# Mutating a minibinder against a transcriptional repressor

The target is a transcriptional repressor from the Bacteroidota/Chlorobiota group, or possibly one domain of it. Every structure here, and every gain, loss or lack of change, is a computational estimate rather than a measurement.

Target sequence: MNLHLREQLSQAGLKITPQRIAVLESFKSAPKHPTAEQIIAQVRLKHPEIAVGTIYNILDALVEKGIITRVKTDRDIMRYDSVSEKHHHLYCSESETIADYYDDELNKMLEEYFKKKRIDNFSVEEIKLQIMGKFSNP

Starting 70-residue binder: SLEFLERNFSPRQMKILFRAIAREARRRGEDEYDLMMRMSDAQARRLYERFRAEGGERDYGGYYADDADQ

Predicted structure:
Amino acid sequence: MNLHLREQLSQAGLKITPQRIAVLESFKSAPKHPTAEQIIAQVRLKHPEIAVGTIYNILDALVEKGIITRVKTDRDIMRYDSVSEKHHHLYCSESETIADYYDDELNKMLEEYFKKKRIDNFSVEEIKLQIMGKFSNP
Amino acid sequence: SLEFLERNFSPRQMKILFRAIAREARRRGEDEYDLMMRMSDAQARRLYERFRAEGGERDYGGYYADDADQ
Repeated sequence: MNLHLREQLSQAGLKITPQRIAVLESFKSAPKHPTAEQIIAQVRLKHPEIAVGTIYNILDALVEKGIITRVKTDRDIMRYDSVSEKHHHLYCSESETIADYYDDELNKMLEEYFKKKRIDNFSVEEIKLQIMGKFSNP
Repeated sequence: SLEFLERNFSPRQMKILFRAIAREARRRGEDEYDLMMRMSDAQARRLYERFRAEGGERDYGGYYADDADQ
């Protein structure tokens, strides 16, 4: 389960700690683009022993290392985006719903492809797929 | 709420404020998250200033040591 998260921390030069894993895992249960408050609440549901300031410092470190990003909404409220865990969208043609799709292996394949296939006068920063289909078992 | 505190405090000040909240929650025997959620902006500012005046900002080594980096 968290082997992927351990690799993310290690590649960013951060020590692997249970607290950092817990914060990263909380994005799976949090609303999309959660606030710090929502992340703190989610983490403390499972780990009430982790201090609020520790969680906040972890978020700051994860942003600094580029594992997550900070975003401002229209109302000038700071939110966090787990899009450093690169994800794609499944678009259901039948129900018109959108779901997030996470696949590290696909992401590595896409990155490797564009390392070999250089686009003239262009640096690829991110690839987000829109995958159209239908859910077989809703 | 934390979002409104972030409007009134810089990121560095927020880190100091969290330490002040943790200390105050310990003094009251309350949960620090619950205390944070009840605080008004004015209460947060007063707590922050009192904490700084008492020299609290200078003694933070190891308080969050379980997540010390590098």

The binder's second helix rests M14 on target Y56 and F18 on target V52, G53 and Y56, while K15 forms a salt bridge with target D60. In its third helix, Y33 covers target I40, A41, R44 and V52, and nearby D31 pairs with target R44. The binder's N-terminus lies by target E37, and its tail reaches target T54 and R20. This design is the first baseline, meaning the best so far, on which each step builds.

## 1. Y33→Q

Y33→Q is predicted to be harmless. Glutamine loses the ring's contacts with target A41 and V52 but stays against I40 and R44. A new hydrogen bond to that arginine may offset the lost packing. The baseline keeps Y33.

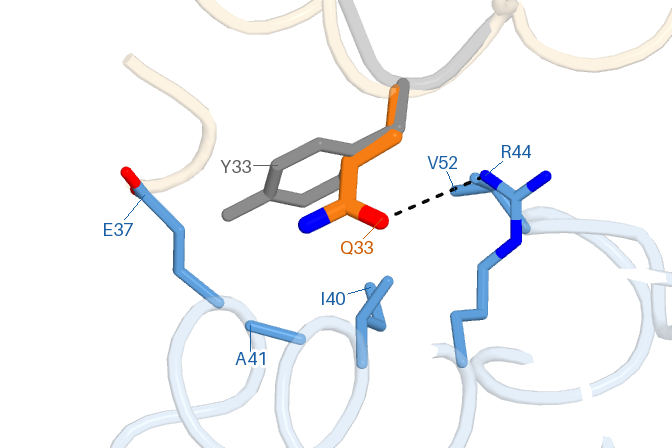
Y33→Q, with the old side chain in gray, the new in orange, and target E37, I40, A41, R44 and V52 in blue. The close-ups each come from a single predicted structure, whose polar contacts are dashed; some don't hold up in repeat predictions, and the text doesn't count them.

## 2. E6→Y

In the first helix, E6→Y is predicted to be tolerated. Glutamate packs against target Y56 and hydrogen-bonds to it, whereas tyrosine lies on target A36 and E37, which binder L2 releases. Binder R7 gains target D76 and I77, and K15 gains target Y56. The exchanges appear to cancel, and E6 stays.

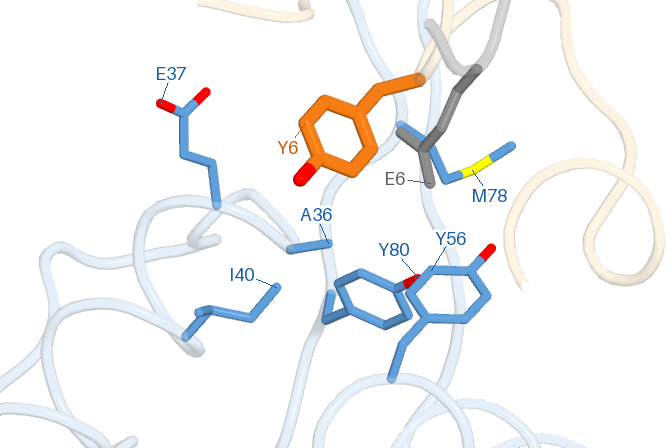
E6→Y beside target A36, E37 and Y56.

## 3. E6→R

E6→R is predicted to be harmful and is dropped. The binder can no longer be placed reliably, so its new contacts are unknown. Since both glutamate and bulky, neutral tyrosine fit, positive charge is a plausible cause.

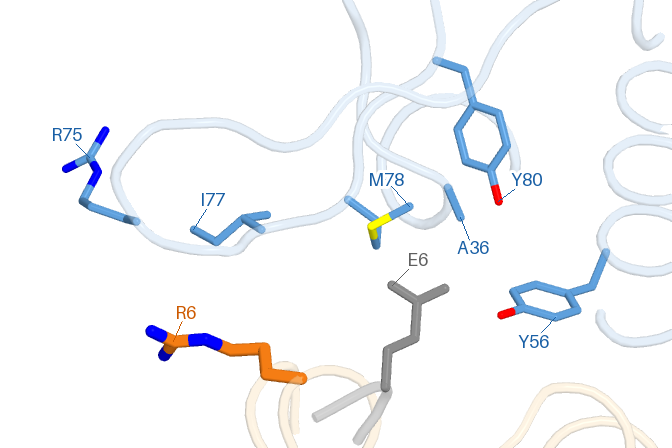
E6→R, overlaid on the earlier pose, near target Y56, R75 and I77.

## 4. A44→K and D67→A

Together, A44→K and D67→A are predicted to be helpful, and both enter the baseline. Binder position 44, in the fourth helix, has no lasting target contact either way. In the tail, alanine gives up the salt bridge to target R20 and the packing on I58. Binder K15 gains target Y56 as L2 and E6 stop packing there, and L2 also leaves target A36. These changes, mostly losses, do not explain the gain, and neither mutation can be credited alone.

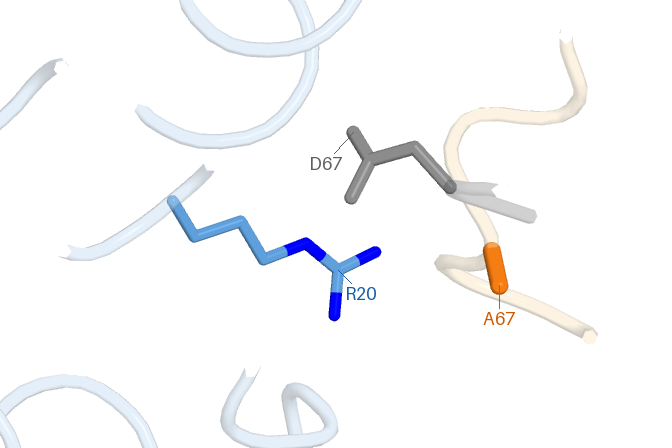
D67→A near target R20, with the old binder overlaid on the new pose.

## 5. G62→A

The loop mutation G62→A is predicted to be harmless. Neither residue holds a contact with the target, so the added methyl group probably matters little. It is not carried forward.

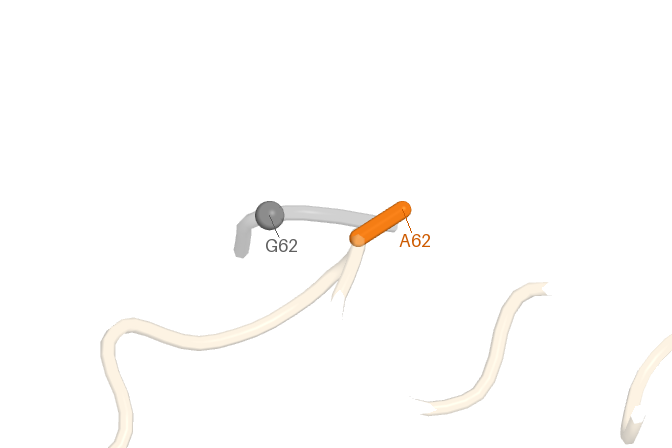
G62→A, with no target residue close enough to draw.

## 6. F18→V and A67→I

Combining F18→V with A67→I is predicted to be severely damaging, and both are discarded. In the baseline, F18 spans target I40, V52, G53 and Y56, while A67 has no stable partner. The variant has no dependable placement. Valine may be too short to cover the ring's patch, although the tail mutation could contribute.

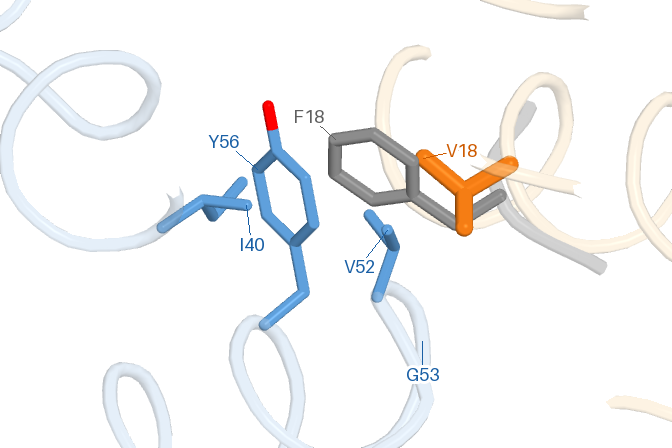
F18→V among target I40, V52, G53 and Y56.

## 7. S1→R and M14→L

The pair S1→R and M14→L is predicted to be harmful. Position 1 only grazes target E37 before and after, and leucine keeps methionine's contact with target Y56. Binder R7, however, loses its hydrogen bond to the backbone of target R75. That loss may matter, but it cannot be traced to either mutation. The baseline stands.

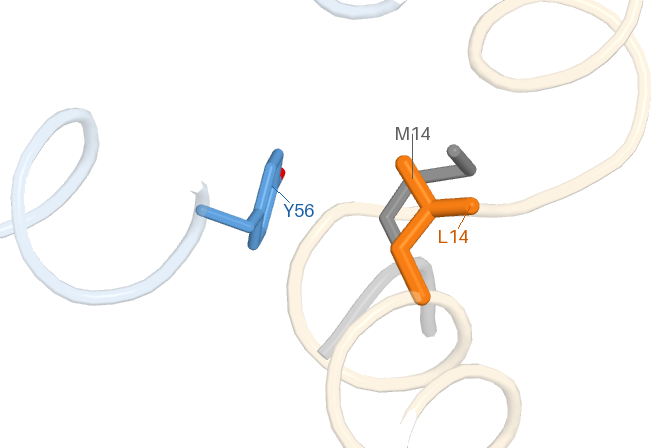
M14→L against target Y56.

## 8. E3→K and F18→V

E3→K with F18→V is predicted to be very harmful, leaving the baseline unchanged. No trustworthy arrangement of the complex emerges. Binder E3 merely brushes target E37 and I77, so suspicion falls on the valine shared with step 6, though neither step isolates it.

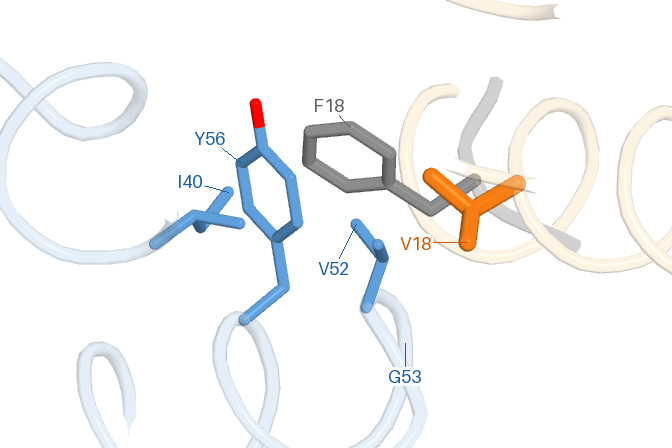
F18→V facing target I40, V52, G53 and Y56.

## 9. R7→I and P11→Y

Applied together, R7→I and P11→Y are predicted to be damaging. Isoleucine retains target I77 but loses arginine's packing on target D76 and its hydrogen bond to the R75 backbone. Tyrosine, in the second helix, keeps proline's contact with target R70 and adds M78. The extra packing may not repay the loss of a long hydrogen-bond donor. Neither mutation is kept.

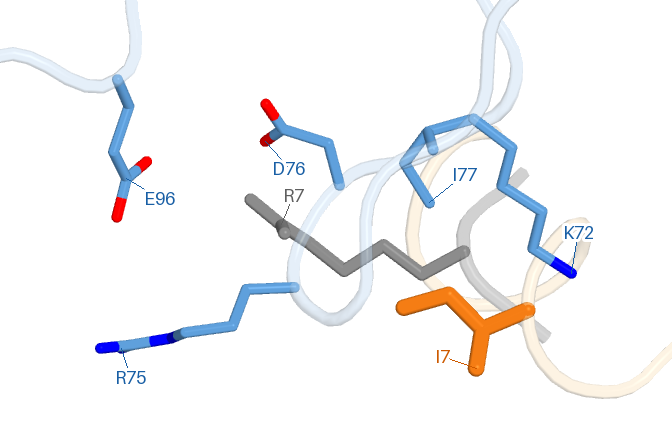
R7→I near target R75, D76 and I77.

## 10. L2→N and D31→Y

Two loop mutations, L2→N and D31→Y, are predicted to be strongly harmful as a pair and are set aside. In the baseline, L2 lies against target E37 and bonds to it through the backbone, while D31 pairs with target R44. The variant's position is uncertain. Tyrosine cannot form that salt bridge and asparagine offers less nonpolar surface, so either could be responsible.

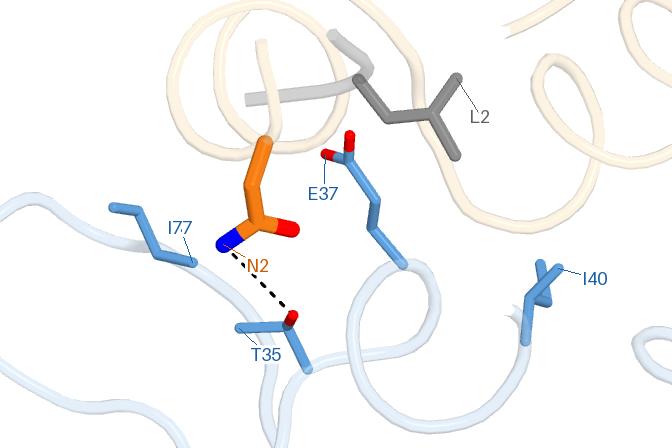
L2→N beside target T35, E37, I40 and I77.

## 11. E32→D

E32→D is predicted to be advantageous and joins the baseline. Like glutamate, aspartate touches target A51 and V52 and hydrogen-bonds to the V52 backbone. Binder M36, a turn further along the third helix, now reaches target V52 too. The shorter side chain may let this helix settle closer while preserving the bond.

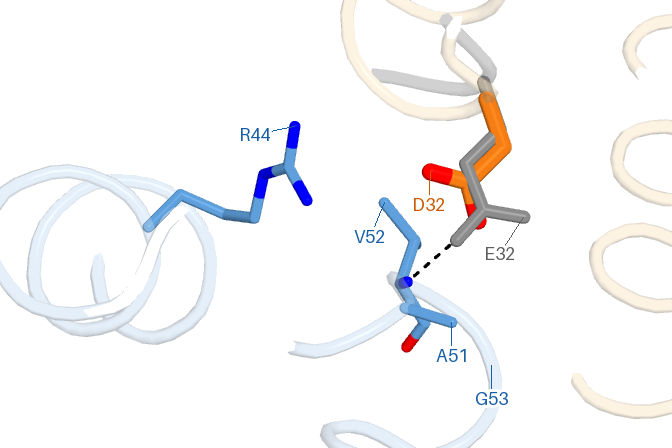
E32→D next to target A51, V52 and G53.

## 12. L5→A

Trimming the first helix with L5→A is predicted to be helpful, so the baseline takes it. Neither side chain engages the target consistently, and binder D32 stops packing against target A51. The contacts do not account for the improvement. An effect within the binder is possible, since alanine suits helices.

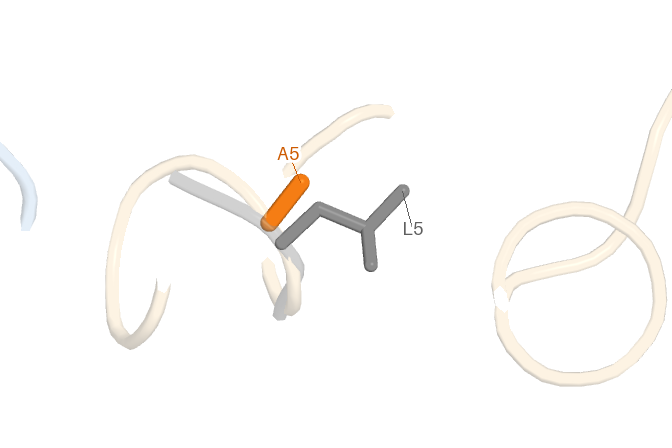
L5→A, with no target residue near enough to show.

## 13. A65→Q

A65→Q is predicted to be tolerated, with no gain. This tail position lacks a lasting target partner with either residue, so the added amide seems to have nothing to do. A65 remains.

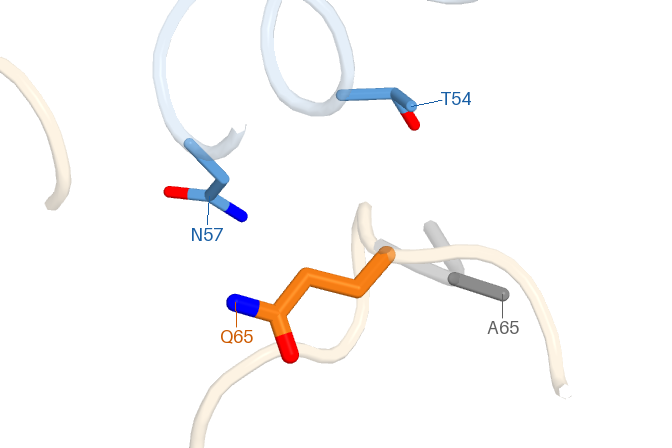
A65→Q near target T54 and N57.

## 14. Y33→D and D66→V

Y33→D plus D66→V is predicted to be highly damaging and is not retained. Baseline Y33 covers target I40, A41, R44 and V52, whereas D66 only skims target T54 and I58. The variant cannot be positioned with confidence. Given that glutamine is tolerated at 33, aspartate may be too short or too charged for this partly nonpolar patch, but D66→V may share the blame.

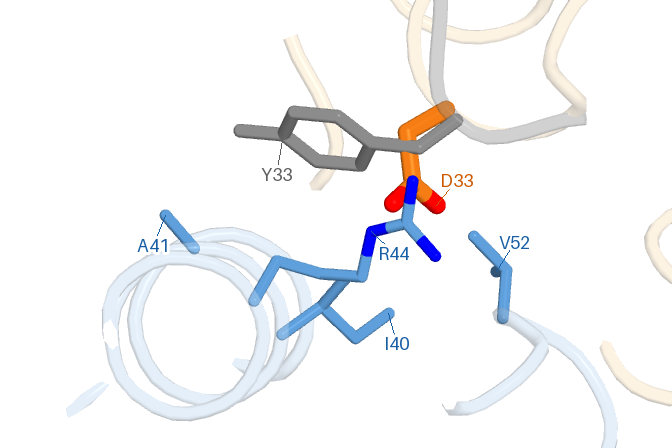
Y33→D, overlaid on the earlier pose, with target I40, A41, R44 and V52.

## 15. F18→I

On its own, F18→I is predicted to be very harmful, and F18 stays. Without the ring across target I40, V52, G53 and Y56, the binder finds no reliable seat. Hydrophobicity alone seems insufficient: isoleucine, like valine, is β-branched and lacks a flat face to lay over the target's glycine.

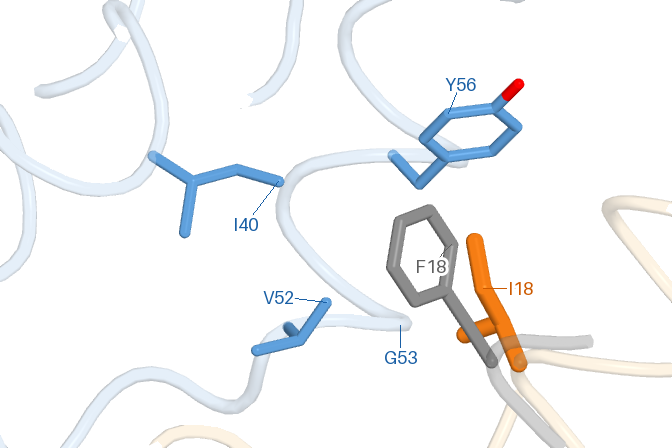
F18→I among target I40, V52, G53 and Y56.

## 16. A68→E

In the tail, A68→E is predicted to be harmless. Alanine has no regular partner, while glutamate lightly touches target Q19 and R20, and binder D69 gains a backbone hydrogen bond to target R20. These peripheral contacts apparently add little, and the baseline keeps A68.

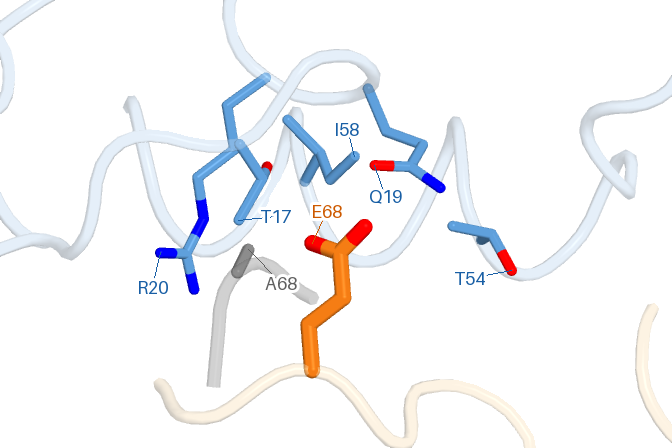
A68→E near target Q19 and R20, with the old binder overlaid on the new pose.

## The final design

The best design comes from step 12 and carries L5→A, E32→D, A44→K and D67→A. It is predicted to be far better than the start, with a confidently modelled interface.

Final sequence: SLEFAERNFSPRQMKILFRAIAREARRRGEDDYDLMMRMSDAQKRRLYERFRAEGGERDYGGYYADAADQ

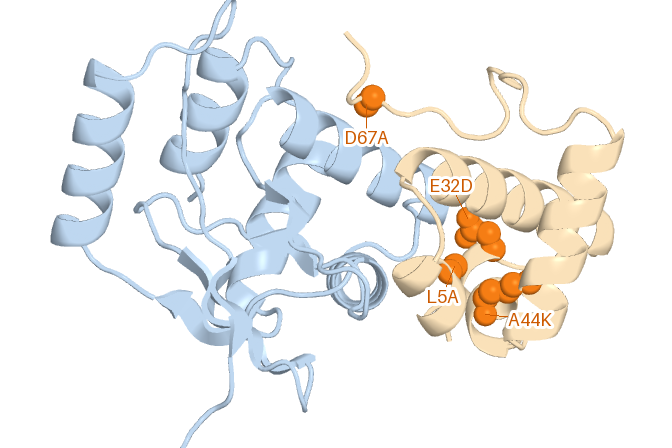
The final complex, with the target pale blue, the binder pale orange and the changed side chains as orange spheres.

## What this target wants

The predictions favor an aromatic ring at binder position 18, lying across target I40, V52, G53 and Y56. Beside it, binder M14 and K15 cover target Y56, and the lysine pairs with target D60. Position 33 accepts tyrosine or glutamine, both long enough to reach target I40 and R44. At 32, aspartate is preferred to glutamate against target V52.

On evidence from paired mutations only, they also favor keeping nonpolar L2 on target E37, acidic D31 opposite target R44, and long, basic R7, which ends up bonding to the target's R75 backbone and to E96. Position 6 takes glutamate or tyrosine, alanine is preferred to leucine at 5, and the tail's salt bridge to target R20 appears dispensable.

The predictions argue against β-branched residues at 18, arginine at 6 and, less certainly, aspartate at 33.